Interviewer: How does a small protein grip a surface where greasy side chains sit among charges and exposed backbone groups?

Designer: That is the problem posed by this site on shikimate kinase from Bacillales. A binder has to cover the nonpolar patches while finding partners for the polar groups it takes out of water. Every structure and outcome here is a computed prediction, untested by experiment.

Interviewer: The target sequence is: MLHHNIVLIGMMGTGKSTVGSLLAAATGKTFVDLDQRIVREAGRSIPDIFAAEGEAYFRDLESAALRNTLQEQGIVLATGGGAVLREANRLAMRDGGLVVALQATADEILARVGEDPNRPLLAGGAKERITALLEERKELYAFAHLTVDTSGKSAEQVAAEILTHYRGS

The starting minibinder, 69 residues long, is: MTREEYKEELDRLSMEAIAALKEGIARKYLLEDAIYYYEQYKKHGGEPSDYSKRLIKRLRKELEERRKR

In silico complex, binder last:
Amino acid sequence: MLHHNIVLIGMMGTGKSTVGSLLAAATGKTFVDLDQRIVREAGRSIPDIFAAEGEAYFRDLESAALRNTLQEQGIVLATGGGAVLREANRLAMRDGGLVVALQATADEILARVGEDPNRPLLAGGAKERITALLEERKELYAFAHLTVDTSGKSAEQVAAEILTHYRGS
Amino acid sequence: MTREEYKEELDRLSMEAIAALKEGIARKYLLEDAIYYYEQYKKHGGEPSDYSKRLIKRLRKELEERRKR
């Protein structure tokens, strides 16, 4: 089955935007960043939205932007890591395109979010906390059509792997 | 820590808290840390921006809401 859209999900640090841009270039699709759509539609930055309205309001904007965006065809959509939290969003993503989850190991996420000796959250147990978070997210990503492990791969390699599946589906 | 160092940490933790909230991964301690550095900045003679005041008020509300769940 050939999907008109590709939807990328996964935690921060898995390369959704870089891989998404490469996929868009390779397929002739338009790359869309959901957070940028939210900012454009709200007319405010995400930090300002949180400061003024809070998380629940942001989630409503995110869901609305997601549904509106997925009525388009020929896009590669990179989502924020929280877009998968709502079941209605997960259903909309599967209805709207090929859903690809980008995975990384706890070690890679830790390296990508950085080891900064001045950061309190890197004090002992950071790997255990990221590992626990990955386990919680595993079930949220299970709705994806395809899961790609990004560990030890360049963004080009990840994009090529996705393209092989996309063109064979 | 100096007043300026408290401000630098407040700004950094505020952005981390927002990023984590956006991703749905914000832990209680991250929100509490941002609030702590905000209070320390004020205690050491700092004058928080309107943005920081609104954000910290929102972070306190989020912590209160989590306690009720």

How do they meet?

Designer: The binder's first helix lies against target P47, F50 and R119, and its end and the following loop reach target M12 and R137. The third helix runs past target A51. Each mutant is compared with the parent sequence, meaning the best design so far.

Interviewer: What do G24E, D33W and R54M do together?

Designer: The mutant is far inferior by the score. In the parent sequence, the backbone of loop residue G24 hydrogen-bonds to target R137, D33 in helix 2 grazes target P120, and R54 in helix 3 rests on target A51. The mutant has no reliable placement. Losing glycine may strain the loop, but no swap can be singled out.

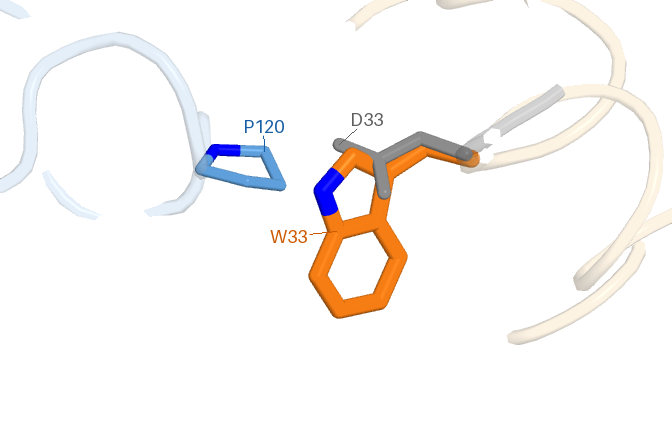
D33W near target P120, with the mutant laid onto the parent's pose, the old side chain gray, the new one orange and the target blue. Dashes in these pictures mark polar contacts in a single prediction; the description keeps to bonds found in a majority of the models.

Interviewer: And D33E alone?

Designer: It is predicted to be harmless, with no real gain. The longer acid forms a salt bridge with target R119. Binder E16 already pairs with that arginine, which may be why another partner adds little.

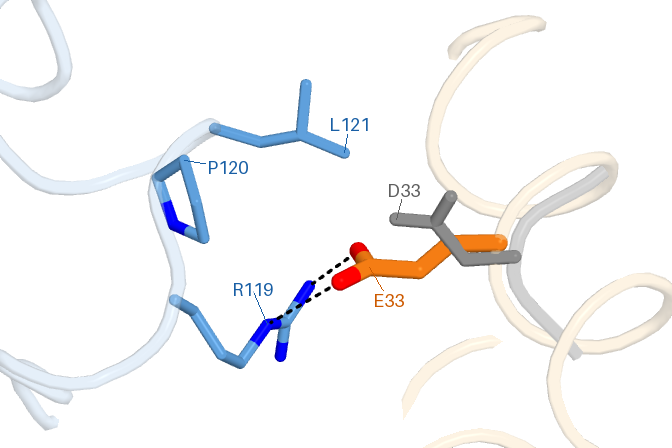
D33E with target R119, P120 and L121.

Interviewer: How about R12Y, K22L and I25V?

Designer: That set is predicted to be very harmful. Originally, R12 in helix 1 lies against the like-charged target R119, K22 in the same helix pairs with target D35, and loop residue I25 touches target M12 and L133. Leucine cannot keep the salt bridge, but with combined swaps and no dependable pose, the cause stays open.

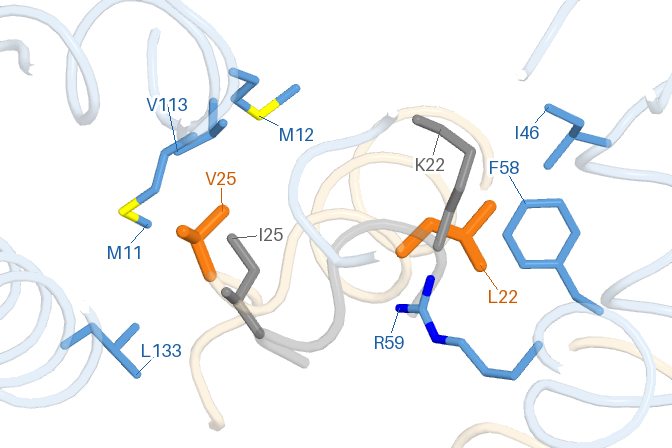
K22L and I25V with target M12, I46, F58, R59 and L133.

Interviewer: What happens with R54F?

Designer: The score is about level. Phenylalanine leans on target A51 as arginine does, suggesting that this contact needs no charge. Elsewhere, binder R12 moves its charge away from target R119, and binder E23 loses a backbone hydrogen bond to target G82.

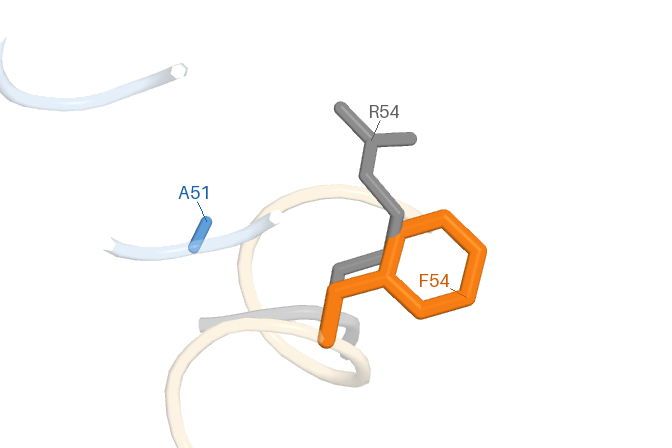
R54F beside target A51.

Interviewer: What about E16W, in helix 1?

Designer: It is predicted to be neutral. The salt bridge to target R119 gives way to nonpolar contact with target V113 and L121. Binder R66 also gains a salt bridge to target E55, while binder R54 leaves target A51. The gains and losses may cancel.

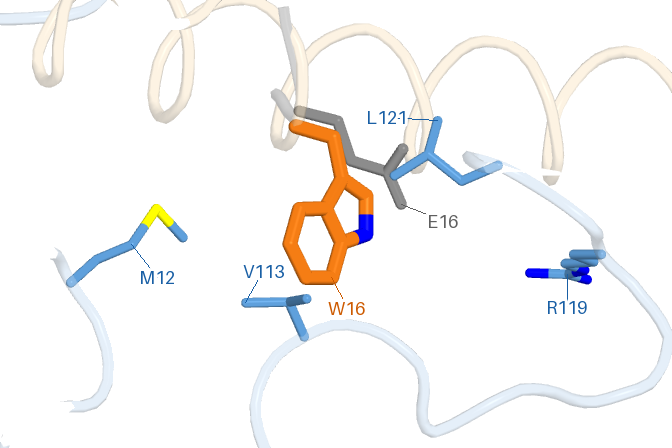
E16W with target M12, V113, R119 and L121.

Interviewer: And R54K?

Designer: This swap is predicted to be harmless. Lysine keeps both the positive charge and the contact with target A51. None of these neutral swaps is carried forward.

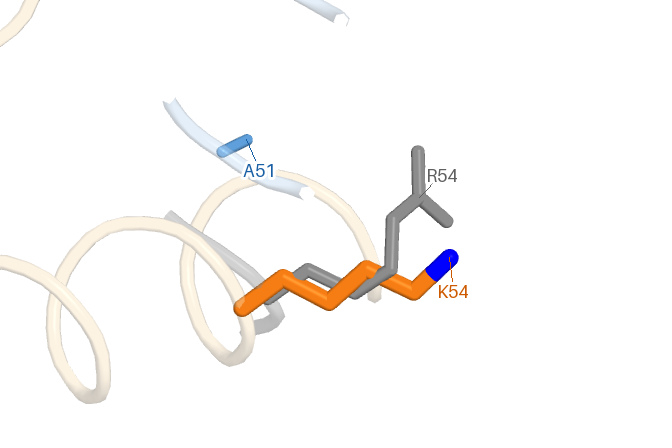
R54K beside target A51.

Interviewer: What does E23Y do at the end of helix 1?

Designer: By the score, it is far inferior. E23 sits against target M12 and hydrogen-bonds to the backbone of target G81, while its own backbone bonds to target G82 and R137. The mutant cannot be placed with confidence. A carboxylate suits exposed backbone amides, and a bulky ring is probably a poor substitute.

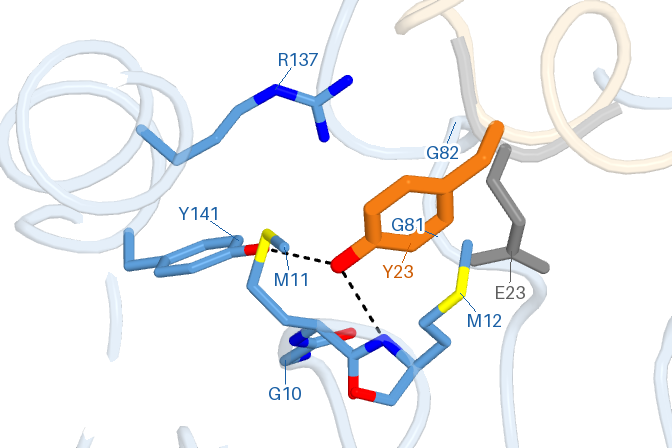
E23Y with target M11, M12, G81, G82 and R137.

Interviewer: And L55V, in helix 3?

Designer: It is predicted to be very harmful. Leucine touches target A51, and with valine no convincing pose emerges. Valine is shorter and less suited to helices, so reach or folding may suffer, though that contact alone hardly explains so large a drop.

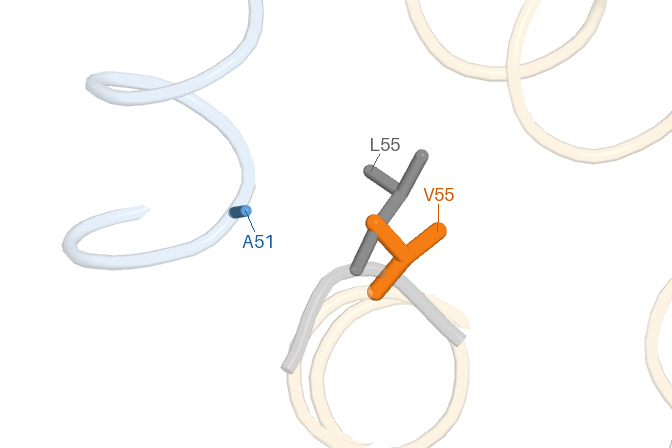
L55V beside target A51.

Interviewer: How do E9L, I18M and R54D fare?

Designer: Together they are far inferior by the score. In the parent sequence, E9 in helix 1 has no lasting target contact, I18 further along meets target P47 and F50, and R54 meets target A51. The mutant's placement is uncertain, so the contacts cannot assign blame.

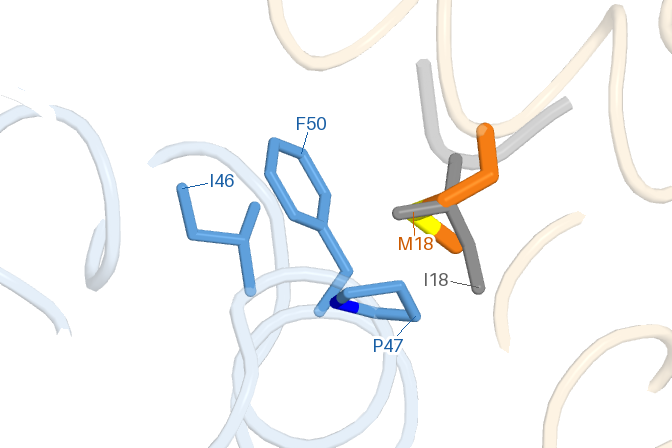
I18M with target I46, P47 and F50.

Interviewer: What about K22S by itself?

Designer: The prediction is that it is harmful. Lysine lies along target I46, F50 and F58, its charged tip pairs with target D35, and its backbone bonds to target R59. The mutant has no trustworthy pose, plausibly because serine offers neither the length nor the charge.

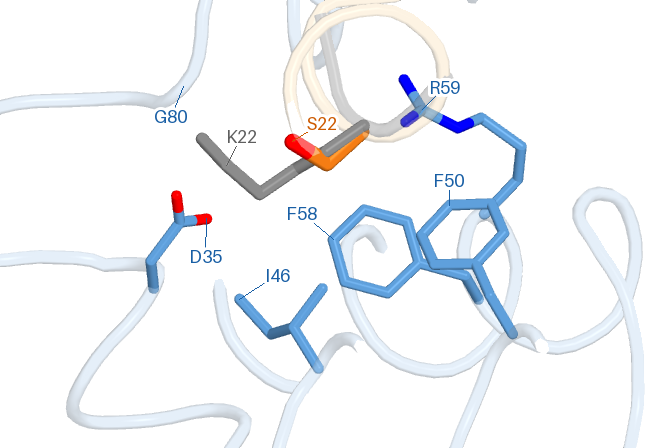
K22S with target D35, I46, F50, F58 and R59.

Interviewer: And K22M?

Designer: That is also inferior by the score, again with an unsettled pose. Methionine could mimic lysine's greasy stem but cannot form a salt bridge with target D35. Taken with serine, it suggests that the charge matters.

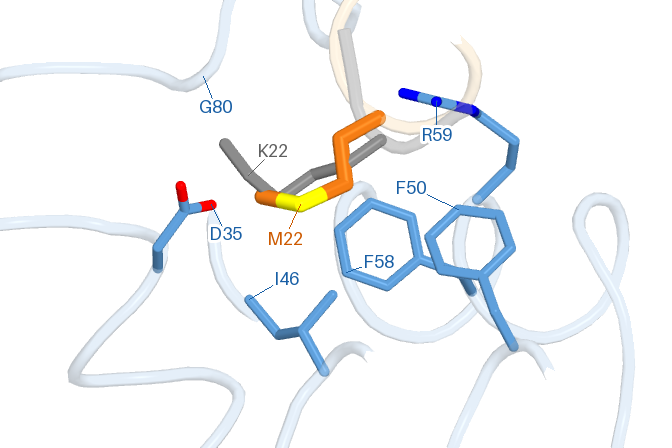
K22M with target D35, I46, F50, F58 and R59.

Interviewer: What does R58Q do in helix 3?

Designer: It is far superior by the score, and this mutant becomes the parent sequence. Glutamine keeps arginine's hydrogen bond to the backbone of target A52 and its contacts with target E53 and G54, and adds target A51. The shorter, neutral side chain may fit more snugly against this helix end. Binder E23 loses its backbone bond to target G82, which therefore seems dispensable.

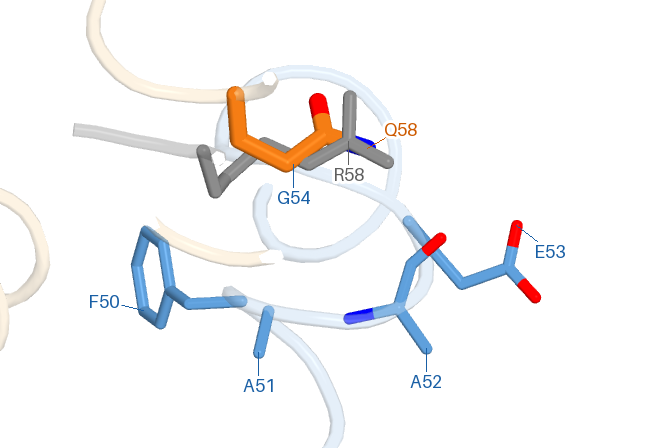
R58Q with target A51, A52, E53 and G54.

Interviewer: On that parent sequence, what about I18Y?

Designer: It is predicted to be very harmful. Tyrosine keeps target P47 and F50 and adds I46, but binder L55 loses target A51, and binder Q58 loses its bond to target A52 and contact with E53. The large ring may prop the third helix away from the target.

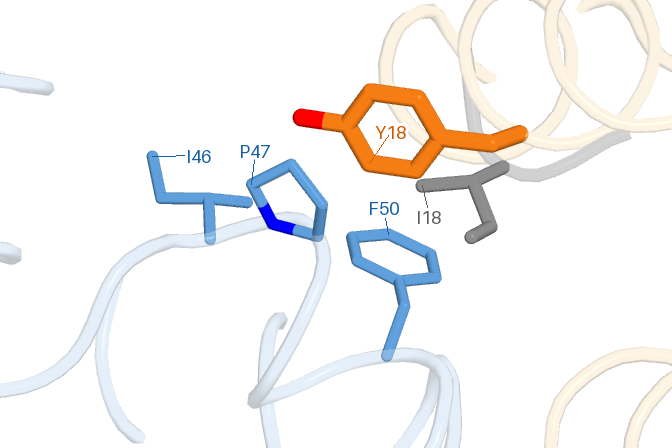
I18Y with target I46, P47 and F50.

Interviewer: And I18V?

Designer: Valine is superior by the score, so it joins Q58 in the parent sequence. It touches target P47 and F50 just as isoleucine does, so the contacts do not explain the gain. A tight space favoring a small side chain would fit both this result and tyrosine's.

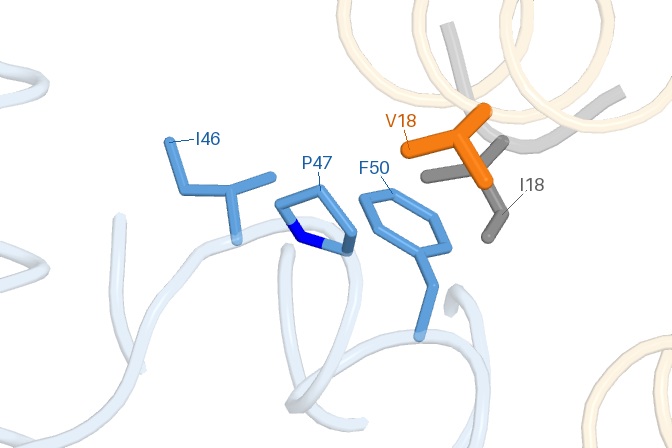
I18V with target I46, P47 and F50.

Interviewer: What comes of E16D, R54M and Q58R?

Designer: The combination is far inferior by the score. The shorter D16 loses the salt bridge to target R119 and only brushes target P120 and L121. M54 touches target A51 and now A52, while R58 gives up target A51. Binder R27 gains a salt bridge to target E136, and binder G24 loses its bond to target R137. Undoing R58Q is a likely contributor, though the other swaps may share the cost.

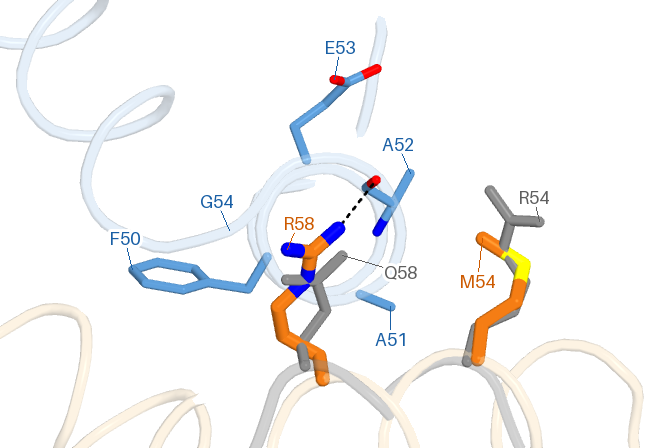
Q58R and R54M with target A51, A52, E53 and G54.

Interviewer: How about L21A, R27D and Y51F?

Designer: They are predicted to be helpful as a group, and all enter the parent sequence. In helix 1, A21 retains leucine's contact with target F50 and backbone bond to target R59. Loop position 27 goes from skimming target L133 and E136 to skimming L121 and R129. In helix 3, F51 covers target P47 and A51 as tyrosine does. Binder M15 gains target P47, while binder G24 loses its bond to target R137. Trimmed side chains may let the helices settle closer, but no single swap earns the credit.

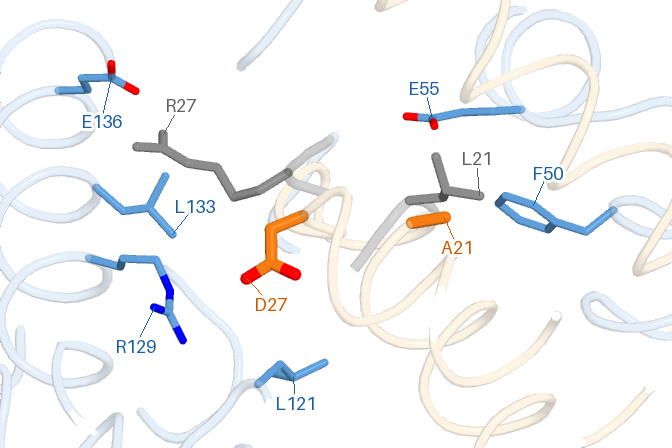
L21A and R27D with target F50, L121, R129, L133 and E136.

Interviewer: What does F51H do?

Designer: It is inferior by the score. Histidine keeps target P47 and A51 and adds a hydrogen bond to target D48, but binder M15 loses target P47. The new bond may not repay the cost of putting a more polar ring on a nonpolar patch.

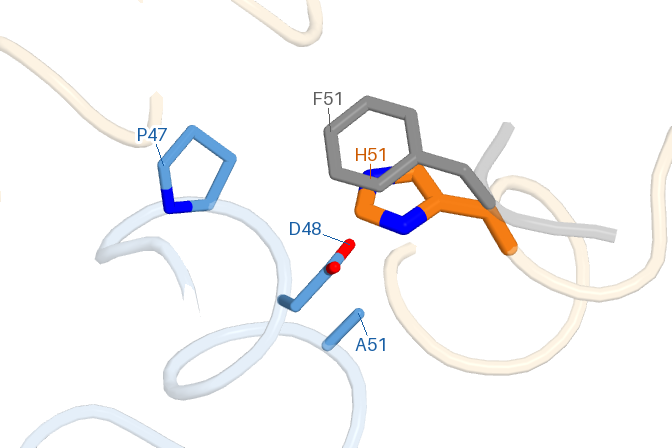
F51H with target P47, D48 and A51.

Interviewer: And E23Y on the present parent sequence?

Designer: The swap is predicted to be harmful here too. Tyrosine lies against target M11, M12 and G81 and keeps the backbone bond to target R137, but glutamate's hydrogen bonds to the backbone of target M12 and G81 disappear. Extra packing apparently cannot replace them.

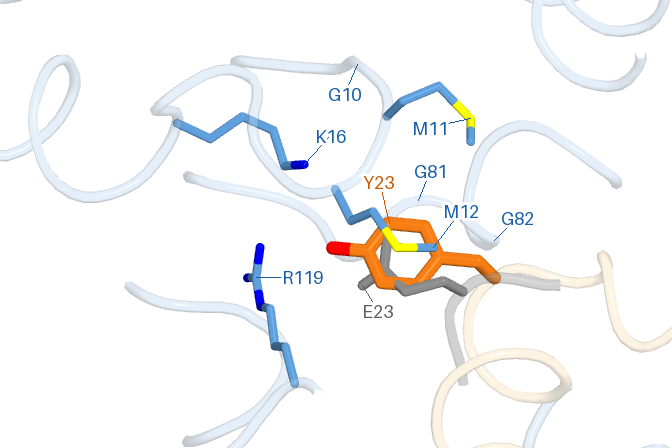
E23Y with target M11, M12, K16 and G81.

Interviewer: Which design comes out best overall?

Designer: The one carrying I18V, L21A, R27D, Y51F and R58Q, which is far superior to the start by the score and has a confidently predicted interface.

Its sequence is: MTREEYKEELDRLSMEAVAAAKEGIADKYLLEDAIYYYEQYKKHGGEPSDFSKRLIKQLRKELEERRKR

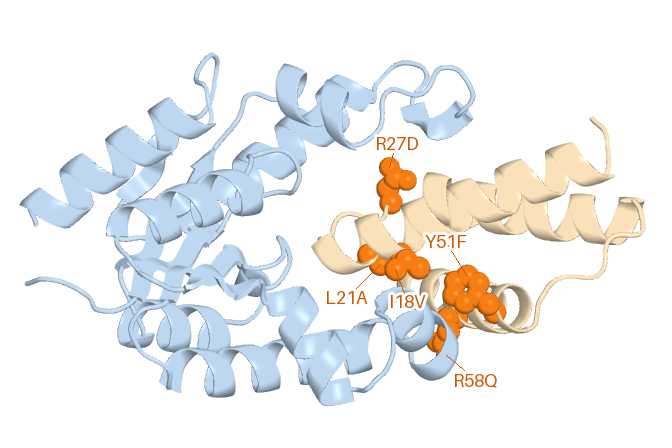
The whole final complex, with the target pale blue, the binder pale orange and side chains that differ from the start as orange spheres.

Interviewer: So what does this target want from a binder?

Designer: The predictions favor charged anchors at the end of the first helix. Lysine at binder position 22 crosses a nonpolar patch to reach target D35, and glutamate at 23 hydrogen-bonds to the backbone of target M12 and G81. Around target P47, F50 and A51, they favor nonpolar side chains of the fitting size: valine at 18, leucine at 55 and phenylalanine over histidine at 51. Alanine at 21 belongs to this surface too, though its support comes only from a combined swap. At 58, they favor glutamine, which bonds to the backbone of target A52 while lying close against A51.

Interviewer: And what should a design avoid?

Designer: The predictions disfavor removing the charge at binder position 22, putting tyrosine at 18 or 23, shortening 55 to valine, or returning 58 to arginine. Positions 16, 33 and 54 look more forgiving, at least for the single swaps seen here. An added contact is no guarantee of stronger predicted binding, so each one has to be weighed against the contacts it displaces.